Target, a YdhG-like domain-containing protein: MEKNTPKMQFKNTDEYISSFPENVQNILNKLRDIIRESAPDAEEAISYGMPTFKLNGNLVHFAAYKNHIGFYPTPSGITAFEKELFSYKQSKGAVQFPIDKPIPFDIVKQIVEFRVKENKAKAGTKRTSTKVKSNYI

Starting design, an 83-residue minibinder: MKVKEFIEKFKKAEFDEESDEYPAVQRLDEIAQDENATEEEAEQFAKIVLAEFPDVTDEDIKELVKIILELQEKYKAAEAAAQ

Here is the predicted structure of the unmutated complex.
Amino acid sequence: MEKNTPKMQFKNTDEYISSFPENVQNILNKLRDIIRESAPDAEEAISYGMPTFKLNGNLVHFAAYKNHIGFYPTPSGITAFEKELFSYKQSKGAVQFPIDKPIPFDIVKQIVEFRVKENKAKAGTKRTSTKVKSNYI
Amino acid sequence: MKVKEFIEKFKKAEFDEESDEYPAVQRLDEIAQDENATEEEAEQFAKIVLAEFPDVTDEDIKELVKIILELQEKYKAAEAAAQ
């Protein structure tokens, strides 16, 4: 009756990574290791067919394509590192790292650390209410 | 979000970057930017993304694939004009 969803649906990041050639797997494992080191409390999942990390909401996503890695640290992560990312193809919430060139893992680490601080600050702000002067007259 | 609303917003390029579905938009835009992506690959990514939505039909998938391929042609044309 129904055509099943293609077996491109992955249960977890390990299954996703193992579906690629060895050279791509090495890059993806390094990305995951950097994210795990920078955000040890982040939850890993697959969303929209790509590795997803959550820490007080969406943190970062990444995916492999034919000729590049897509890195998705949300628009704030791209904006905050606009100068460091200028030479890469990018959009408001995404940057492309060519597979045939060195991946800037040091910049990735910095972006993830920024996103962790940003997400923790949002959670802290939510828990610690800042009294705004609401008494007028 | 319903699948038809998602497809319409994607087609119009009017998607809110703060929506929960924005990563899905980025995924589809990424494949559209690949000038070498085949219709088969576009269909694969359309199916992957739409699997997160309830009540998806074969017609929904076909419509999204058509939009991806049209966007791919627009990207190719824009790149050629910039050379």

The binder laid its second helix across target strands carrying His61, His68, Tyr72 and Gln96, beside Tyr65. Its third helix reached the target's Met8 and Tyr48, and a binder loop met the target's Pro75 and Lys92. All structures here were predicted, and each effect on binding was a computational judgment of the modelled interface, with nothing measured.

Every candidate was made from the incumbent, the best design at that point, and compared with it. Swapped positions always belong to the binder, and the residues they touch belong to the target.

The first candidate was Gln33Met/Glu52Leu. Gln33 had grazed Lys89 and Gln96, while Glu52 lay against Tyr48 and hydrogen-bonded to its backbone. Predicted affinity decreased. Met33 only brushed Gln96, and Leu52 stayed against Tyr48 without the hydrogen bond. Losing that bond was a plausible cost, though either swap could have contributed.

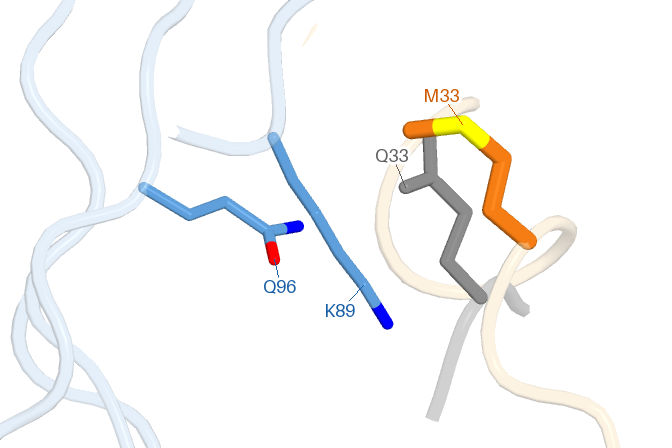
Gln33Met near Lys89 and Gln96, with the old side chain gray, the new one orange and target residues blue. Here and below, any dashes link polar atoms that lie close in one sampled model; the text follows the consensus of the predictions, so the two can differ.

Val49Ile/Phe53Met changed two neighbors of Tyr48, which Val49 had rested against and Phe53 had only skimmed. Predicted binding was essentially unchanged. Ile49 kept the contact and Met53 made no lasting one, suggesting that the phenylalanine had contributed little.

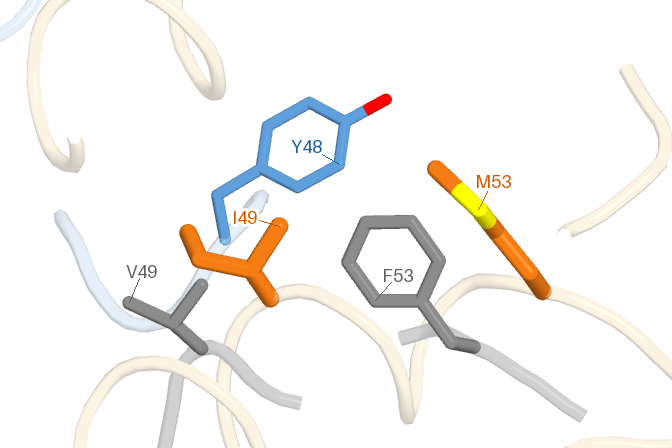
Val49Ile and Phe53Met beside Tyr48.

Asn36His/Val49Lys paired a position lacking stable target contact with that same valine against Tyr48. This was predicted to be severely damaging, and the binder could no longer be placed with confidence. A charge in a hydrophobic spot may have disturbed the interface or the binder's fold, but His36 could not be cleared of blame.

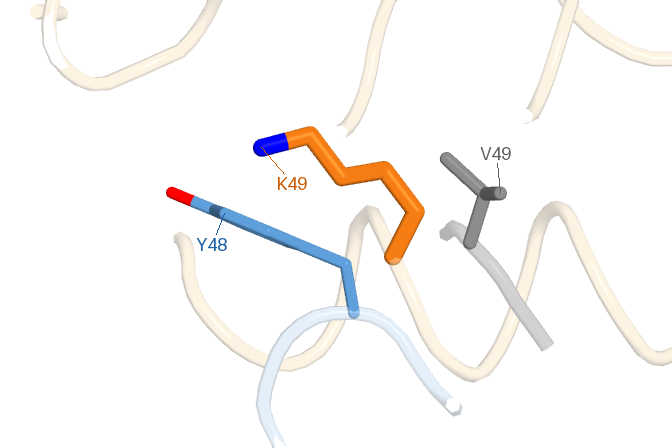
Val49Lys beside Tyr48.

In Lys47Phe/Glu52Thr, the lysine had no regular partner, and the glutamate held Tyr48 by its side chain and backbone. The pair was expected to hurt. Thr52 preserved both interactions and Phe47 grazed Lys7 and Met8, but the binder shifted, bringing its Ala51 against the target's Gln9 and its Phe53 against Tyr48. These contacts did not explain the decline.

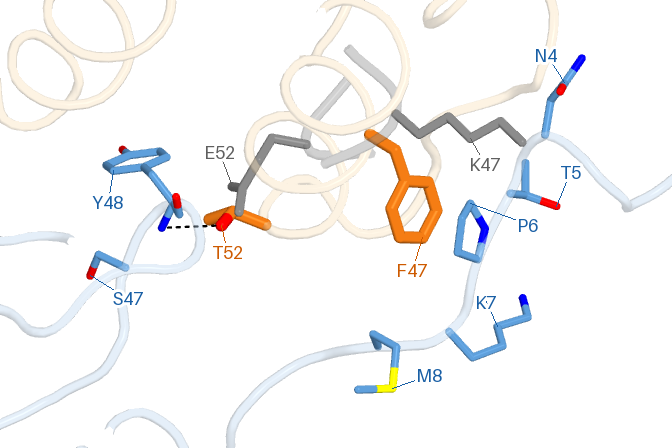
Glu52Thr and Lys47Phe with target residues Asn4 through Met8, Ser47 and Tyr48.

Next came Arg27Ser/Lys47Glu. Arg27 had hydrogen-bonded to Tyr65 and the backbones of Tyr48 and Gly49 while leaning on Met50, and Lys47 had no consistent contact. The swaps were predicted to impair binding. Ser27 kept only the Tyr65 bond, Glu47 brushed Thr5, and the binder settled differently. Serine probably lacked the reach to bridge these parts of the site, although the charge reversal at 47 may also have mattered.

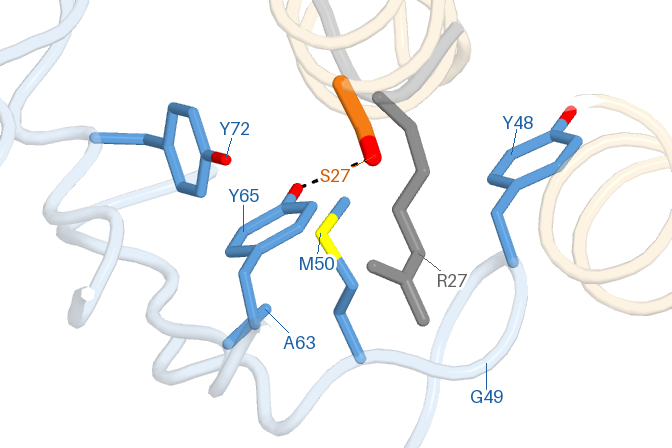
Arg27Ser among Tyr48, Gly49, Met50 and Tyr65.

Glu30Ile replaced a residue that touched Tyr65 and hydrogen-bonded to His68, Tyr72 and Gln96. It was predicted to be tolerated, with no gain. Ile30 sat against Tyr65, Tyr72, Ala94 and Gln96, and the binder's Ile31 also reached Tyr65. Nonpolar contact apparently made up for the missing hydrogen bonds in this aromatic patch.

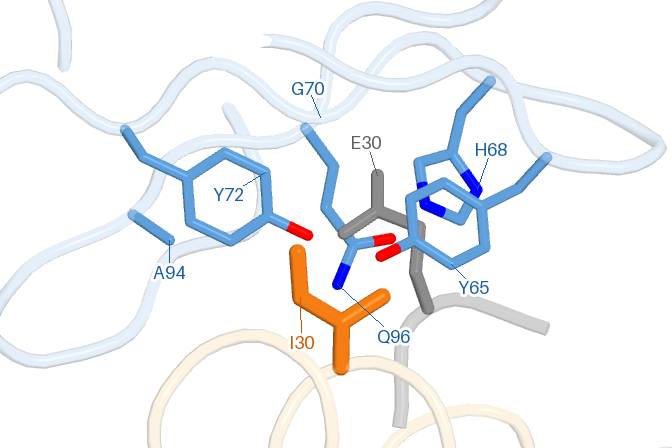
Glu30Ile among Tyr65, His68, Tyr72, Ala94 and Gln96.

Glu30Lys/Val49Ile altered the same hydrogen-bonding glutamate, plus the valine touching Tyr48. Predicted affinity held level. Lys30 lay along Tyr65 and His68 and bonded to the latter, Ile49 stayed against Tyr48, and the binder's Arg27 lost its bond to Gly49. Position 30 evidently did not require a negative charge.

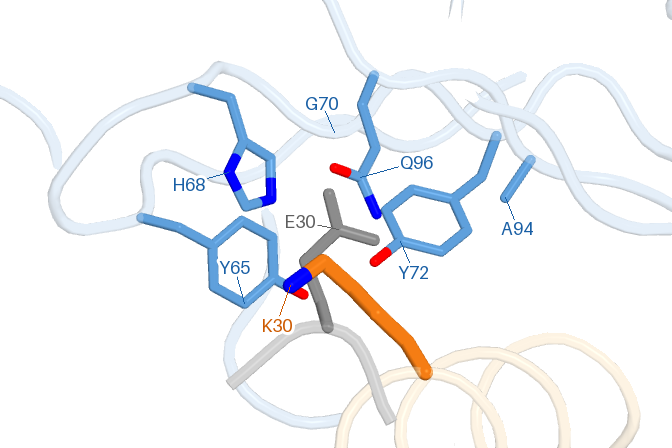
Glu30Lys with Tyr65, His68, Tyr72 and Gln96.

Glu17Met changed a loop residue that contacted Pro75 and formed a salt bridge with Lys92. No real effect on binding was predicted, so the starting design remained the incumbent. Met17 retained only the Pro75 contact. The salt bridge may have been worth little, as is common when water competes for the charges.

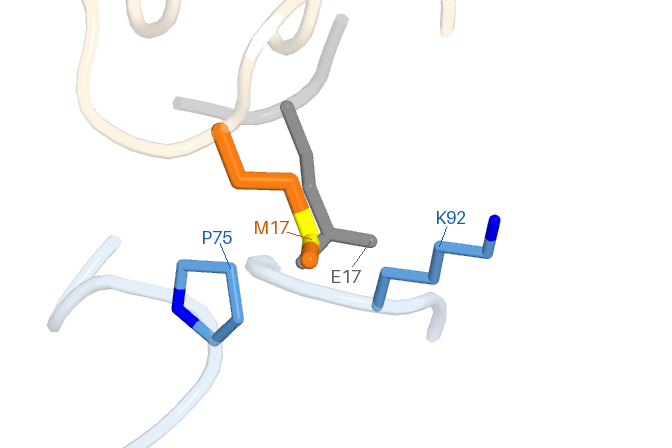
Glu17Met beside Pro75 and Lys92.

Gln26Met/Gln33Met replaced one glutamine lying against Tyr72 and Gly93 and another at the fringe of Lys89 and Gln96. Predicted affinity increased, and this became the incumbent. Met26 kept the same partners, while Met33 settled against Lys89. Methionine's flexible, nonpolar chain plausibly suited both the tyrosine ring and the lysine's hydrocarbon stem. Met33 had also appeared in the first candidate, with a different companion, so its own share remained uncertain.

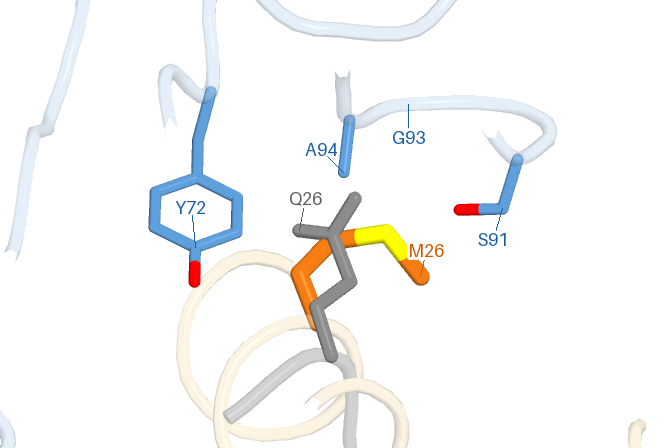
Gln26Met near Tyr72, Ser91, Gly93 and Ala94.

Phe15Ile involved a loop position with no persistent target contact. The swap was predicted to improve binding and was carried forward. Ile15 made no lasting contact either, but the binder's Asp20 gained a salt bridge with Lys54 and a backbone hydrogen bond to Tyr48. The effect was presumably indirect, with the smaller, branched side chain letting the loop sit differently.

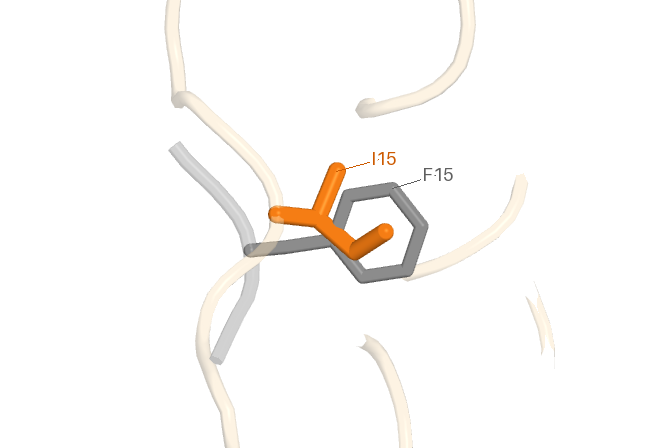
Phe15Ile, with no target residue close enough to be drawn.

Glu17Lys/Lys47Ile reversed the charge beside Pro75 and Lys92 and replaced the unpartnered lysine. The combination was expected to hurt. Lys17 still touched Pro75 and Ile47 found no partner, but the Lys92 salt bridge disappeared, as did both new interactions of the binder's Asp20. Since Met17 had managed without that bridge, charge repulsion, loop movement or the swap at 47 seemed likelier causes.

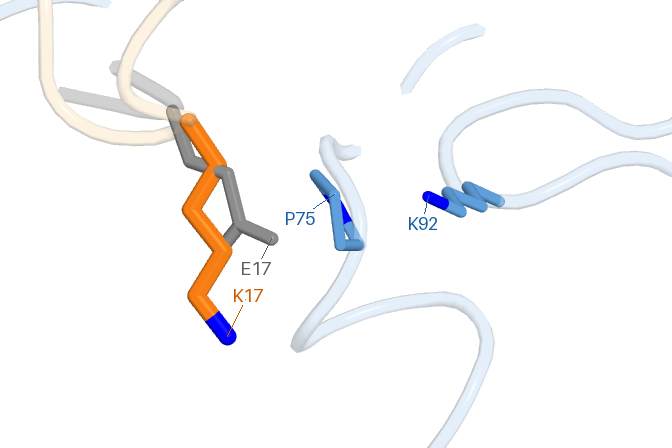
Glu17Lys beside Pro75 and Lys92.

Before Glu21Asp/Met33Ile, Glu21 just reached Tyr48, and Met33 touched Ser91 while its backbone hydrogen-bonded to Lys89. Predicted affinity fell. Asp21 bonded to Tyr48, and Ile33 kept the old contacts and leaned on Lys89. Elsewhere, however, the binder lost hydrogen bonds from Asp20 to Tyr48 and from Asp29 to Ser91, along with Glu30's close fit against His68. Those losses may have outweighed the local gains.

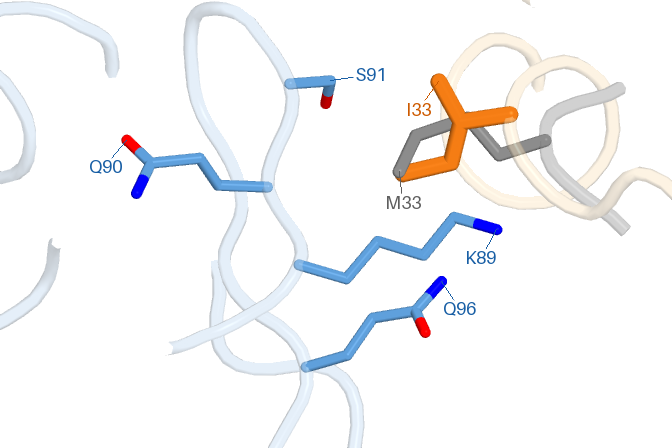
Met33Ile near Lys89, Gln90, Ser91 and Gln96.

Ile48Met/Phe53Trp changed an isoleucine resting on Pro6 and the phenylalanine at the edge of Tyr48. Both together were predicted to be tolerated, without displacing the incumbent. Met48 met Met8 and Gly49, and Trp53 lay against Tyr48. This edge seemed to accept different hydrophobic shapes without rewarding extra bulk.

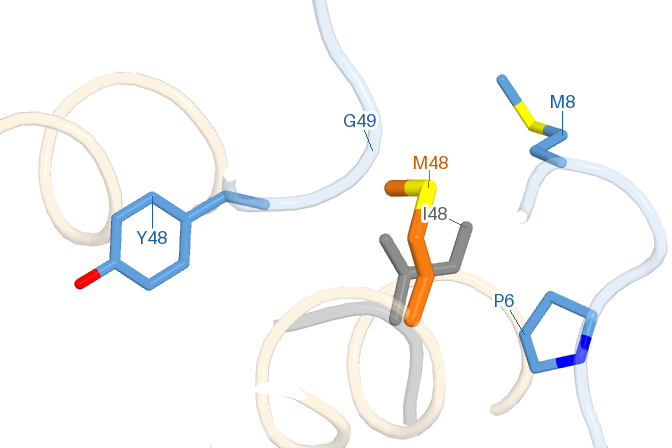
Ile48Met among Pro6, Met8, Tyr48 and Gly49.

Glu30Asp/Ala78Lys shortened the acid that touched Tyr65 and bonded to His68, Tyr72 and Gln96, and replaced an alanine with no steady partner. The pair was predicted to be advantageous and became the incumbent. Asp30 kept those bonds and added one from its backbone to Gln96, while the binder's Met26 reached Thr74 and its Ile31 reached Tyr65. The shorter side chain may have drawn the helix closer. Lys78 stayed off the target, but an indirect contribution could not be excluded.

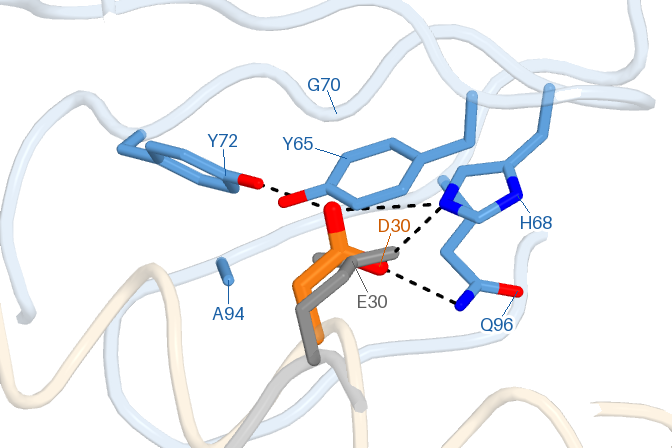
Glu30Asp among Tyr65, His68, Tyr72 and Gln96.

Phe45Leu/Ile48Leu altered the residues lying against Tyr65 and Met8, respectively. Predicted affinity hardly moved. Leu45 only skimmed Tyr65, which also lost the binder's Ile31, whereas Leu48 touched both Met8 and Gly49. Either the changes offset each other or the aromatic ring at 45 was dispensable.

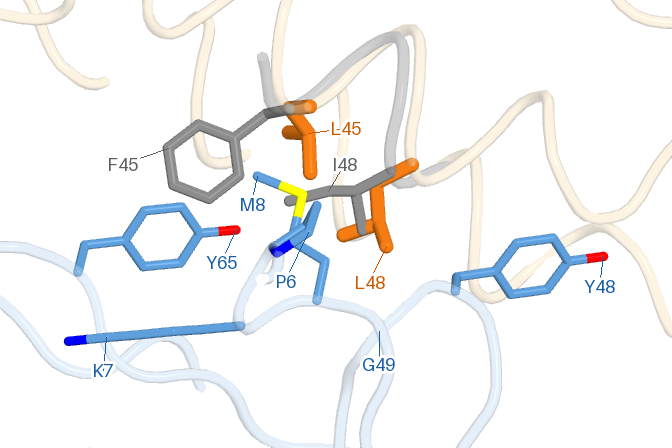
Ile48Leu and Phe45Leu near Pro6, Met8, Gly49 and Tyr65.

Met26Glu/Asp30Ala replaced the methionine against Tyr72, Thr74 and Gly93 and the aspartate bonded to His68, Tyr72 and Gln96. Predicted affinity decreased sharply. The binder shifted, Ala30 touched only Tyr65, and Glu26 lost Thr74 while bonding to Ser91 and the Gly93 backbone. Unlike isoleucine, alanine probably offered too little surface to replace the hydrogen bonds, and partly burying a charge at 26 may have added to the cost.

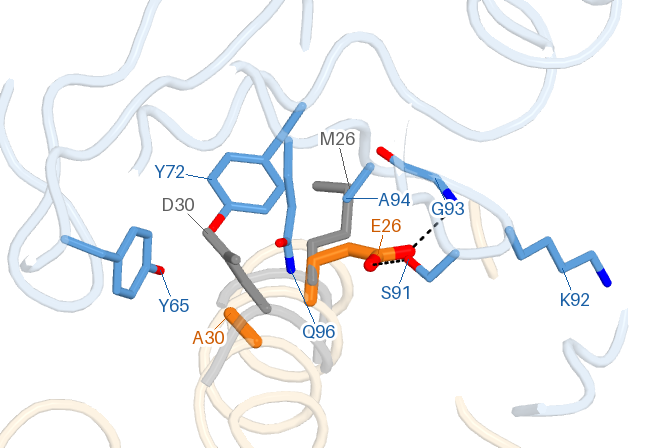
Met26Glu and Asp30Ala near Tyr65, Tyr72, Ser91, Gly93 and Gln96.

Glu17Gln/Met33Arg changed the glutamate by Pro75 and Lys92 and the methionine that now touched Gln90, Ser91 and Gln96, with a backbone bond to Lys89. This was predicted to impair binding and was not kept. Gln17 stayed by Pro75 and hydrogen-bonded to Lys92, but Arg33 retained only Ser91. Given the tolerance for Met17, the arginine was the likelier cause, bringing positive charge near Lys89 and giving up contact area.

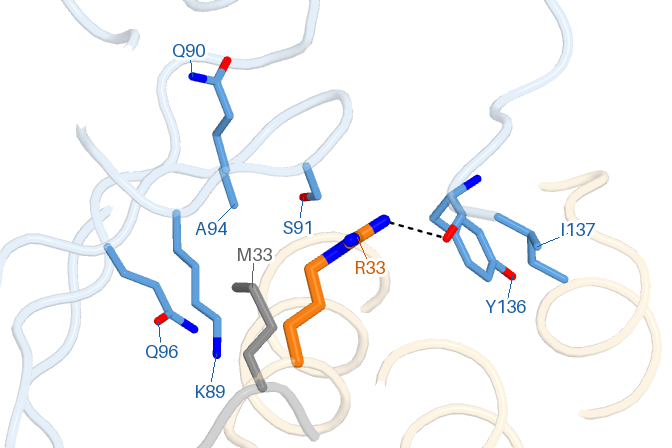
Met33Arg near Lys89, Gln90, Ser91 and Gln96.

The best design overall carried Phe15Ile/Gln26Met/Glu30Asp/Gln33Met/Ala78Lys. It had a confidently modelled interface and was predicted to bind far better than the starting design.

Final sequence: MKVKEFIEKFKKAEIDEESDEYPAVMRLDDIAMDENATEEEAEQFAKIVLAEFPDVTDEDIKELVKIILELQEKYKAKEAAAQ

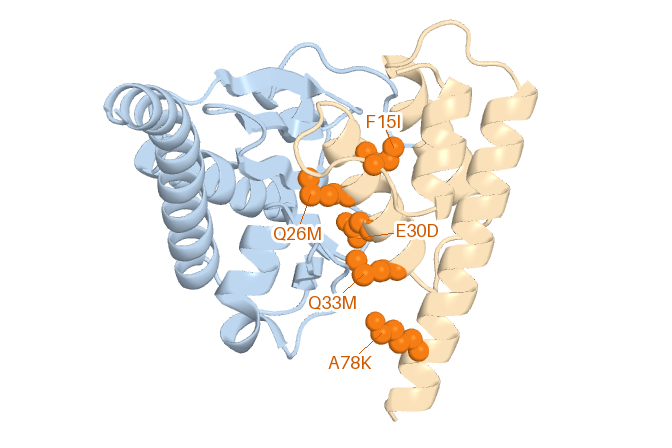
The final complex, with the target pale blue, the binder pale orange and side chains that differ from the start as orange spheres.

For this target, the predictions favored an interface built on the binder's second helix. They preferred methionine at 26, over the target's Tyr72 and Gly93, together with methionine at 33, along Lys89 to Ser91. Arginine at 27 reached the target's Tyr48 and Gly49 backbones. At 30, the best design used aspartate to bond with His68, Tyr72 and Gln96, although isoleucine and lysine had each matched glutamate.

Around that core, the predictions favored isoleucine at 15, apparently to position the binder's Asp20 by the target's Lys54 and Tyr48. They tolerated hydrophobic alternatives at 45, 48, 49 and 53, and Glu52 was worth keeping beside the target's Tyr48. The disfavored changes, all seen in paired swaps, included small residues at 27 or 30, glutamate at 26, lysine at 17 or 49, isoleucine or arginine at 33, and replacements for Lys47.